# Fitting a Minibinder to a Bacterial HPt Domain

The binder covers a largely helical surface of its target, a bacterial HPt domain-containing protein, where nonpolar side chains lie among charged and polar ones. The binder itself has 77 residues and three helices.

Target sequence: MTDHTDYTHYIEDNTEFITPPNIIKSKVGHGGIPEERLRKCQEFIESNTIDFKPYAEEHLNNINGILKLSQGTKSDDSKKEYLEEISQNIMQLKASGSMFGFHAVTQIADTVLNFVERATTVNDDLYKIIESHNACLTLVLSQNIKGNNVKKINVLTNELYDAIDRYENKYTDHE

Starting binder: DFFTKFIKDILKEFAEVVSDDDEEKFKAFEDFIEEKIEYLEKIPKLKKKKNGKKRAFKYMAATAKAFKKFIKELLKQ

Structure prediction before any mutation:
Amino acid sequence: MTDHTDYTHYIEDNTEFITPPNIIKSKVGHGGIPEERLRKCQEFIESNTIDFKPYAEEHLNNINGILKLSQGTKSDDSKKEYLEEISQNIMQLKASGSMFGFHAVTQIADTVLNFVERATTVNDDLYKIIESHNACLTLVLSQNIKGNNVKKINVLTNELYDAIDRYENKYTDHE
Amino acid sequence: DFFTKFIKDILKEFAEVVSDDDEEKFKAFEDFIEEKIEYLEKIPKLKKKKNGKKRAFKYMAATAKAFKKFIKELLKQ
């Protein structure tokens, strides 16, 4: 049994989960991999010309499609399953945004993912928040916003975060 | 810790591939990542998981999938 090929032996009841780090940028002084080789990996990833937009749009389109399916069913159990599928797509956007230089995508997706995981009711207000998430990411991608040029996106993200606050004030018992 | 080892294993294999700049090694790395994704996606189904552990395995799988997509796009260049 080894660490490299059989992860079932390393499933423990330890509650100290480490959020997977930003790949490479967050590492200093790690043993086992020469620092020069890690620098080359970081330079390779940062210098790539890979277009993130088609990849991100696949997940945004999935979310939009699942929202329509959820709005079209009466079953609360089905709505919860659809919300789980939506969450999986948001998690993909969170995991990949920073790798492709879109830190705003990761930040927005993380905020909404955390909210969706604590939401107790699938309703129209929840759908509007998820739609606002998609609108924010669509703007970030369409304008190729990788940093400081985000004045319009600040307005949309503030509206998104305000909507989350209103949802929690309206529907939560603060359990 | 397990999640740190997982990331280190991926970075170690990727660093070898990048250093050699070899298309066949990039394709082999893609297969290596796919194997890890398959294991991670099975774990929540095979064991009764606390919610926190289930989310962590899903995030690790999502991270591996992003890396796989990065490699696939590199191979198209």
């Amino acid at each position: 049994m080894t660490d490299h090929t059989d992860y079932t032996h390393y499933i423990e009841d330890n509650t100290e989960f480490i959020t997977p780090p930003n790949i490479i940028k967050s590492k200093v002084g790690h043993g086992g991999i020469p620092e020069e080789r890690l620098r080359k990996c970081q330079e390779f990833i940062e210098s790539n010309t890979i277009d993130f937009k088609p990849y991100a749009e696949e997940h945004l389109n999935n979310i939009n499609g699942i929202l329509k399916l959820s709005q079209g069913t009466k079953s609360d159990d089905s709505k919860k399953e659809y919300l789980e599928e939506i969450s999986q797509n948001i998690m993909q956007l969170k995991a990949s945004g920073s790798m492709f230089g879109f830190h705003a995508v990761t930040q927005i997706a993380d905020t909404v993912l955390n909210f969706v995981e604590r939401a107790t009711t699938v309703n129209d207000d929840l759908y509007k928040i998820i739609e606002s998430h998609n609108a924010c990411l669509t703007l970030v991608l369409s304008q190729n916003i990788k940093g400081n040029n985000v004045k319009k996106i600040n307005v949309l993200t503030n509206e998104l975060y305000d909507a989350i606050d209103r949802y929690e004030n309206k529907y939560t018992d603060h359990e | 810790d397990f999640f740190t080892k997982f990331i280190k294993d991926i970075l170690k294999e990727f660093a070898e591939v990048v250093s050699d700049d070899d298309e066949e090694k990039f394709k082999a790395f893609e297969d290596f990542i796919e194997e890890k994704i398959e294991y991670l996606e099975k774990i929540p189904k095979l064991k009764k998981k606390k919610n926190g552990k289930k989310r962590a395995f899903k995030y690790m799988a999502a991270t591996a999938k992003a890396f796989k997509k990065f490699i696939k796009e590199l191979l198209k260049q």

All structures and binding changes here are computational predictions, not experimental observations. Each mutant is made from, and compared with, the current lead: the best design so far, initially the starting binder. Target residues are labelled as such; all others belong to the binder.

## 1. K48P and E73D

Q: Loop residue K48 has no lasting target contact, while E73 in helix 3 rests on target I50. Would K48P with E73D leave the target bound more firmly?

A: No, less firmly, the model predicts. No reliable pose emerges, so contacts cannot explain the loss. The starting binder remains the current lead.

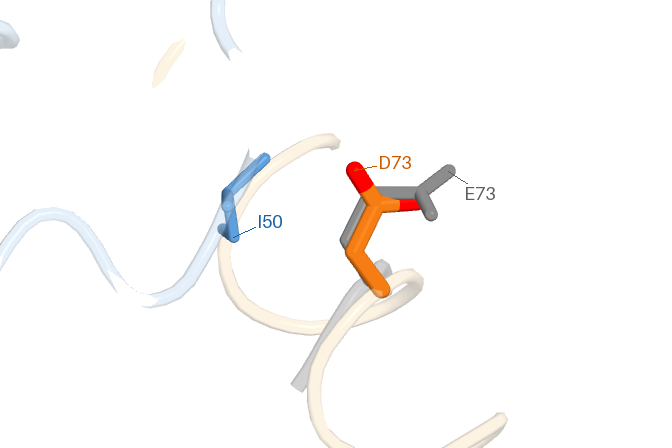
E73D beside target I50, with the old side chain gray, the new one orange and target residues blue. The close-ups each come from a single predicted structure, whose polar contacts are dashed; the text counts only contacts that most of the models share.

## 2. A15L and E73D

Q: A15 in helix 1 touches target R37, and E73 touches target I50. In the model, does A15L with E73D tighten or loosen the complex?

A: It loosens the modelled complex greatly, and both are dropped. The pose is uncertain. Leucine may crowd a site suited to alanine, but E73D could also contribute.

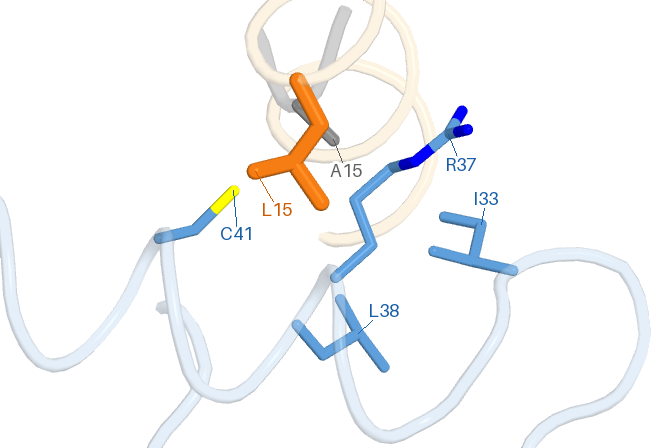
A15L laid onto the earlier pose, with target I33, R37, L38 and C41.

## 3. K47F and K54R

Q: Loop residue K47 grazes target T8 and I11; K54 in helix 3 has no regular partner. Does K47F with K54R raise, lower or preserve binding?

A: It raises predicted binding, and both are kept. The binder shifts, and R54 forms a salt bridge with target E84, while F47 makes no lasting contact. Arginine's broad charged group may reach the carboxylate better, though neither replacement is tested alone.

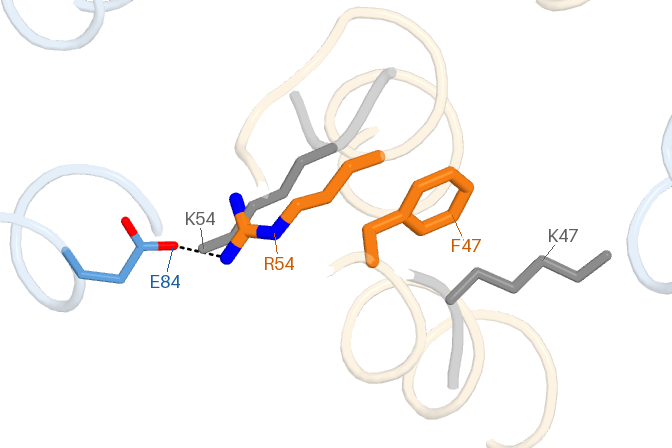
K47F and K54R with target E84, the old binder laid onto the new pose.

## 4. Y39Q

Q: Y39 in helix 2 has no consistent target contact. Does the Y39Q mutant hold on more tightly?

A: Seemingly not; its predicted grip loosens, so Y39 stays. Q39 also lacks a partner, but the binder moves and R54 loses its bridge to target E84. The aromatic ring may help support the binder's own helices.

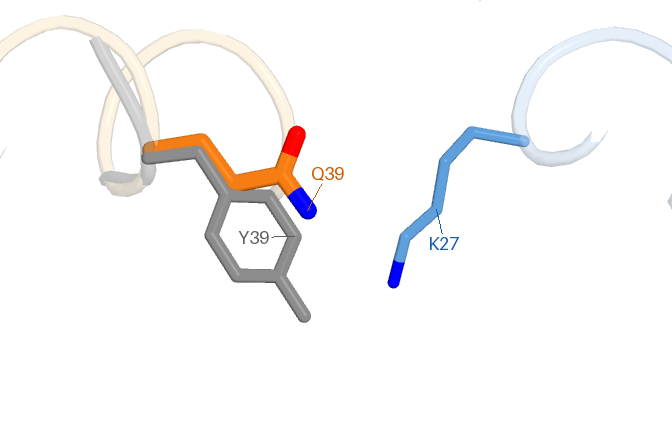
Y39Q with target K27, the old binder laid onto the new pose.

## 5. I7K, S19E and Y59L

Q: In helix 1, I7 lacks a steady partner and S19 touches target R37. Y59 in helix 3 lies against target M91, K94 and A95. Evaluate I7K, S19E and Y59L together: better binder, worse or equivalent?

A: A better binder, as modelled; all three are kept. In a shifted pose, K7 hydrogen-bonds to target S98 and touches target M99, E19 forms a salt bridge with target R37, and L59 retains target M91. The new polar pairings plausibly help, but the credit cannot be divided.

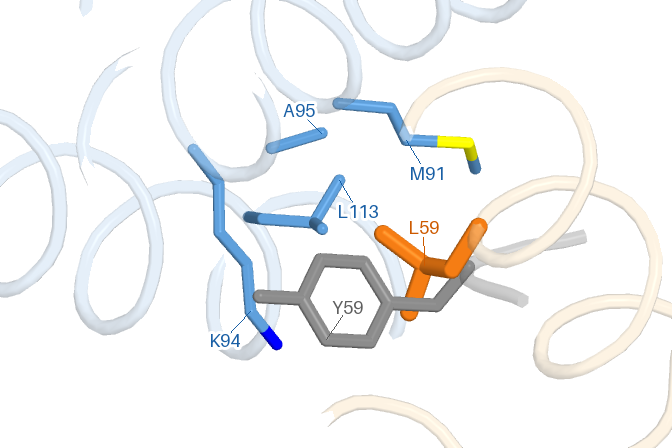
Y59L with target M91, K94, A95 and L113.

## 6. A15L, K53F and E73I

Q: A15 now touches target C41, while K53 and E73 in helix 3 touch target Y10 and I50, respectively. True or false: combining A15L, K53F and E73I would favor binding.

A: False; it is predicted to disfavor binding strongly, and none is kept. L15 meets target I33 and R37 instead, F53 has no lasting contact, and I73 stays on target I50. F14 loses target F44, so bulk at position 15 may disturb neighboring packing.

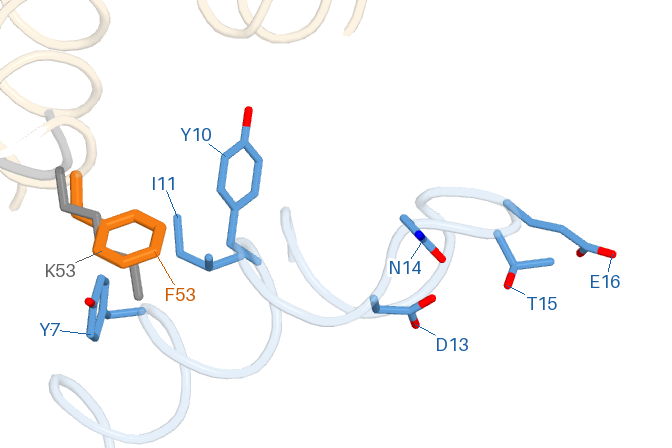
K53F with nearby target residues, including Y7, Y10, I11 and D13.

## 7. F67Y

Q: F67 in helix 3 sits against target I45 and M99. Would F67Y leave the target bound more firmly than the current lead does?

A: Yes, more firmly in the prediction, so Y67 is kept. It retains only target M99, but the binder resettles: V18 gains target C41, L46 gains target F17, and F3 loses contacts. The added hydroxyl may favor this seating, though no hydrogen bond from it appears.

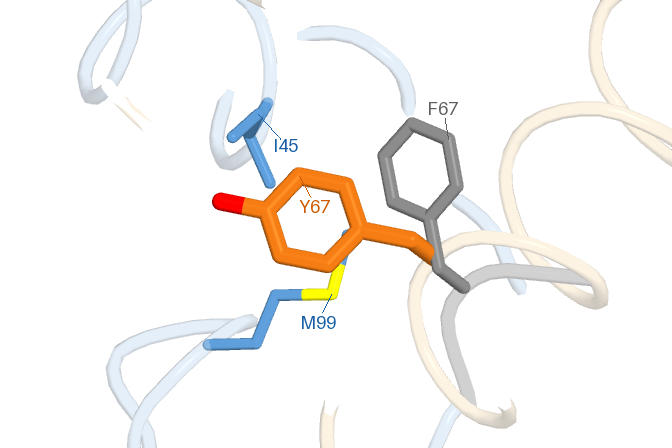
F67Y with target I45 and M99.

## 8. K12Y and R55Q

Q: K12 in helix 1 touches target L38. R55 in helix 3 touches target M91 and L113, hydrogen-bonds to target N114 and forms a salt bridge with target E117. Does K12Y with R55Q tighten or loosen the modelled complex?

A: It tightens the modelled complex, and both are kept. Y12 spreads across target S26, P34 and L38, and Q55 retains target L113 and N114. As the pose shifts, R54 takes over the bridge to target E117. The ring's wider packing may help while that handover offsets the lost charge.

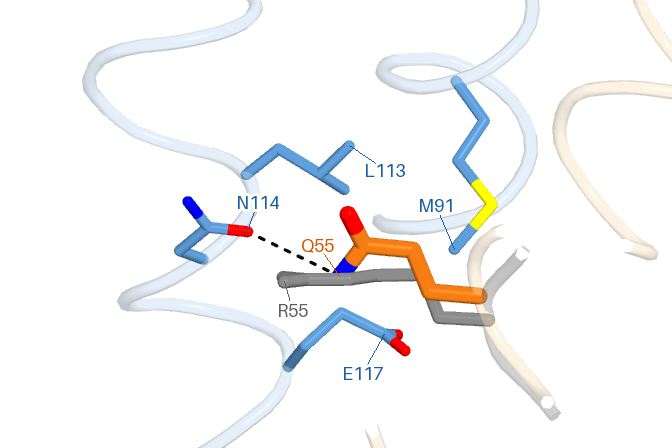
R55Q with target M91, L113, N114 and E117.

## 9. K53Q and F57S

Q: Neither K53 nor F57, both in helix 3, now contacts the target consistently. Does K53Q with F57S raise, lower or preserve binding?

A: It sharply lowers predicted binding, and both are dropped. Neither new residue finds a partner, yet the binder moves and K50 and R54 lose their bridges to target E84. The start of helix 3 may help position those charges.

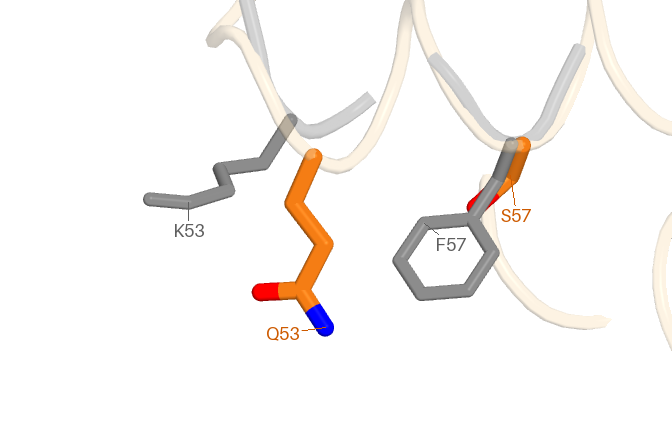
K53Q and F57S, the old binder laid onto the new pose, with no target residue near enough to draw.

## 10. K36E

Q: K36 in helix 2 just brushes target I24. Does the K36E mutant hold on more tightly?

A: Seemingly not; its predicted grip stays similar, and K36 remains. E36 hydrogen-bonds to target H4 and touches target I23, while R54 loses its bridge to target E117. Gains and losses may cancel.

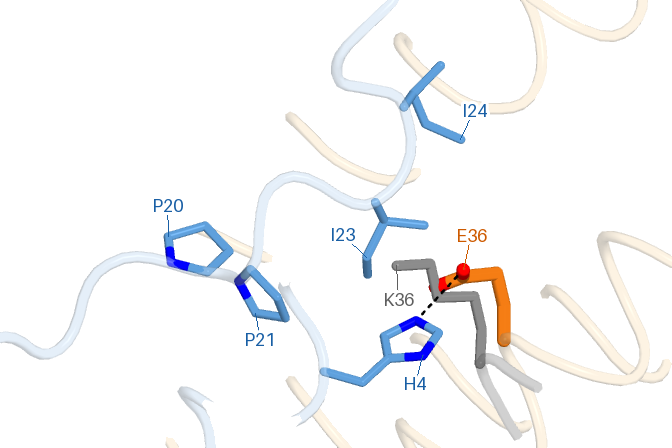
K36E with target H4, P20, P21, I23 and I24.

## 11. Q55H, T63F and F70N

Q: In helix 3, Q55 contacts target L113 and N114, T63 grazes target A95 and M99, and F70 nestles among target F44, I45, N48, M99 and F100. Evaluate Q55H, T63F and F70N together: better binder, worse or equivalent?

A: A far worse binder by prediction; none is kept. H55 hydrogen-bonds to target K94, F63 meets target M99, and N70 touches only target I50 and F100. Putting a small polar residue in an oily patch is a likely cost, although R54 also loses its salt bridges.

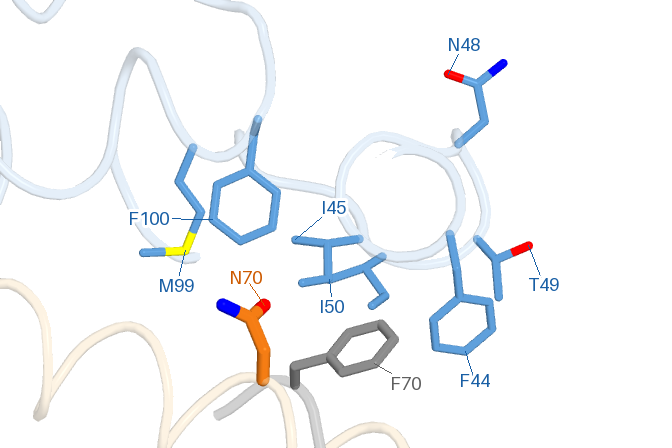
F70N with target F44, I45, N48, T49, I50, M99 and F100.

## 12. F6R and K36R

Q: F6 in helix 1 has no regular target partner, and K36 grazes target I24. True or false: F6R with K36R would favor binding.

A: False; computed binding falls steeply, and both are dropped. R6 finds no partner and R36 only brushes target P20. The binder shifts, parting L11 from target C41 and A66 from target F100. F6 may brace the binder's fold, but the contacts leave the cause open.

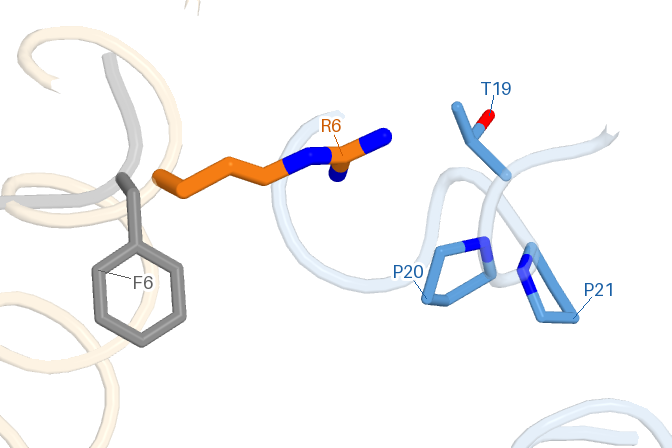
F6R with target T19, P20 and P21.

## 13. F47Y, L59Y and A66Q

Q: Loop residue F47 skims target D13. In helix 3, L59 touches target M91 and K94, and A66 touches target S96 and F100. Would F47Y, L59Y and A66Q leave the target bound more firmly?

A: No, far less firmly in the model; none is kept. Y47 lacks a partner, Y59 adds target A95, and Q66 hydrogen-bonds to target Q92 and S96. However, the backbone hydrogen bond between A62 and target Q92 disappears. The larger side chains may unseat a closely fitted helix.

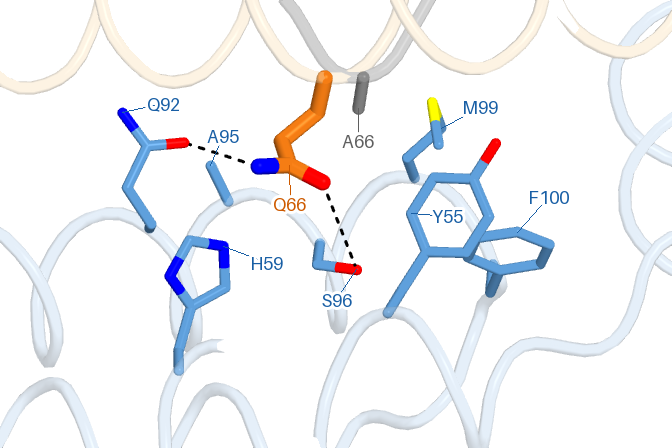
A66Q with nearby target residues, including Q92, A95, S96, M99 and F100.

## 14. A15P and F32W

Q: A15 lies against target R37 and C41, and F32 in helix 2 against target I24. Does A15P with F32W tighten or loosen the modelled complex?

A: It loosens the modelled complex greatly, and both are dropped. Neither new residue holds a contact, Y12 loses target L38, and E19 loses its bridge to target R37. Proline probably distorts helix 1, though tryptophan's bulk may contribute.

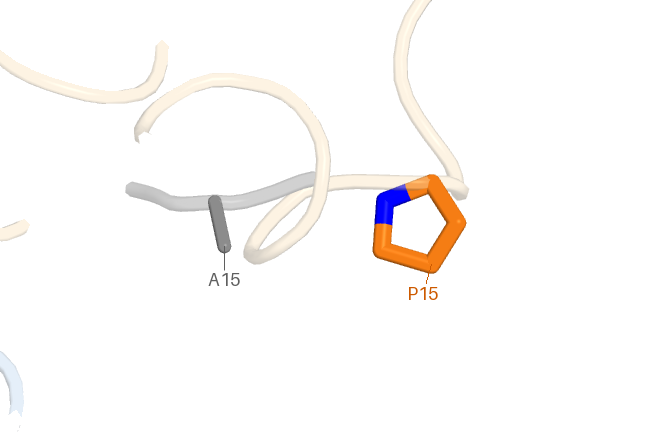
A15P, the old binder laid onto the new pose, with no target residue near enough to draw.

## 15. K53N

Q: K53 in helix 3 has no lasting target contact. Does K53N raise, lower or preserve binding?

A: It roughly preserves predicted binding, and the current lead stands. N53 touches target Y10 without evident benefit. Lysine seems dispensable here, which suggests that F57S was the costlier replacement in mutant 9.

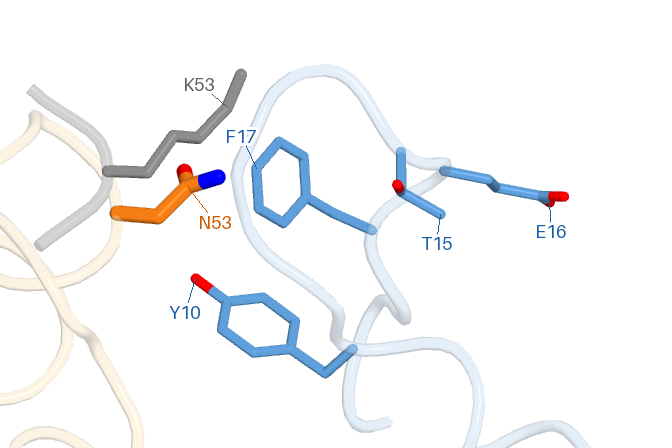
K53N with target Y10, T15, E16 and F17.

## 16. K5E and K48Q

Q: K5 in helix 1 lacks a steady partner, and loop residue K48 brushes target D13. Does the mutant with K5E and K48Q hold on more tightly?

A: Seemingly not; its predicted grip loosens, and both are dropped. Neither new residue engages the target, and the bridges from K50 to target E84 and from R54 to target E117 disappear. Less positive charge may suit this acidic target poorly.

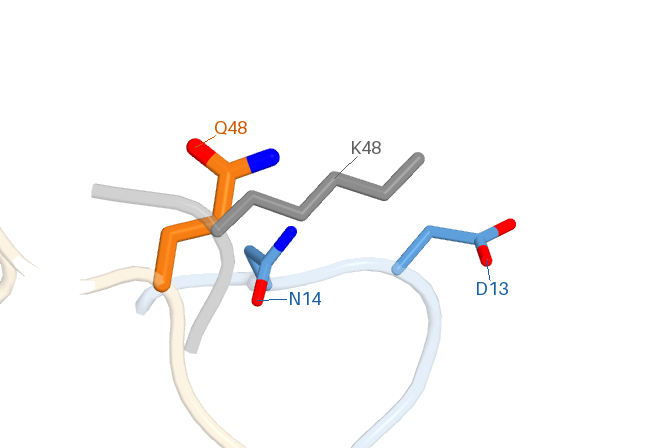
K48Q with target D13 and N14.

## What this target wants

The best design carries I7K, K12Y, S19E, K47F, K54R, R55Q, Y59L and F67Y. It has a confidently modelled interface and is predicted to bind far better than the starting binder.

Final binder: DFFTKFKKDILYEFAEVVEDDDEEKFKAFEDFIEEKIEYLEKIPKLFKKKNGKRQAFKLMAATAKAYKKFIKELLKQ

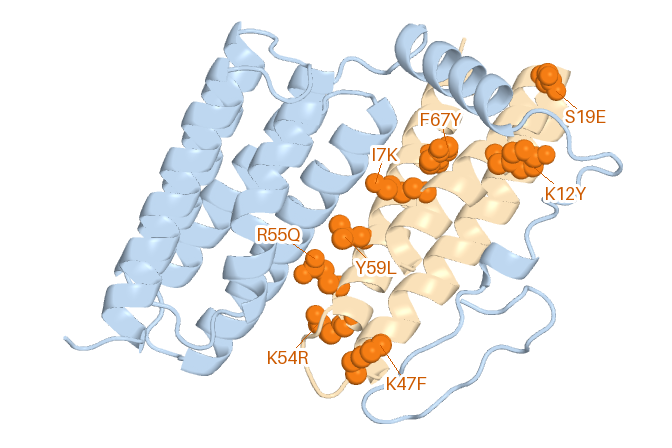
The final complex, with the target pale blue, the binder pale orange and side chains that differ from the start as orange spheres.

On helix 1, the predictions favor nonpolar L11, F14 and V18 against the patch formed by target L38, C41, F44 and I45. Alongside them sit aromatic Y12, small A15, and acidic E16 and E19 facing target R37.

On helix 3, they favor a large aromatic at 70 among target F44, I45, M99 and F100, tyrosine at 67, leucine at 59 and small residues at 62 and 66. Positive K50, R54 and K58 meet the acidic pair of target E84 and E117, while polar Q55 hydrogen-bonds to target N114. Only F67Y is an isolated gain; the other preferences are inferred from combined replacements and modelled contacts.

The predictions argue against bulk or proline at 15, a small polar residue at 70, and enlarging 59 and 66 together. They also favor keeping aromatic F6, Y39 and F57, which may support the binder's shape without steadily touching the target.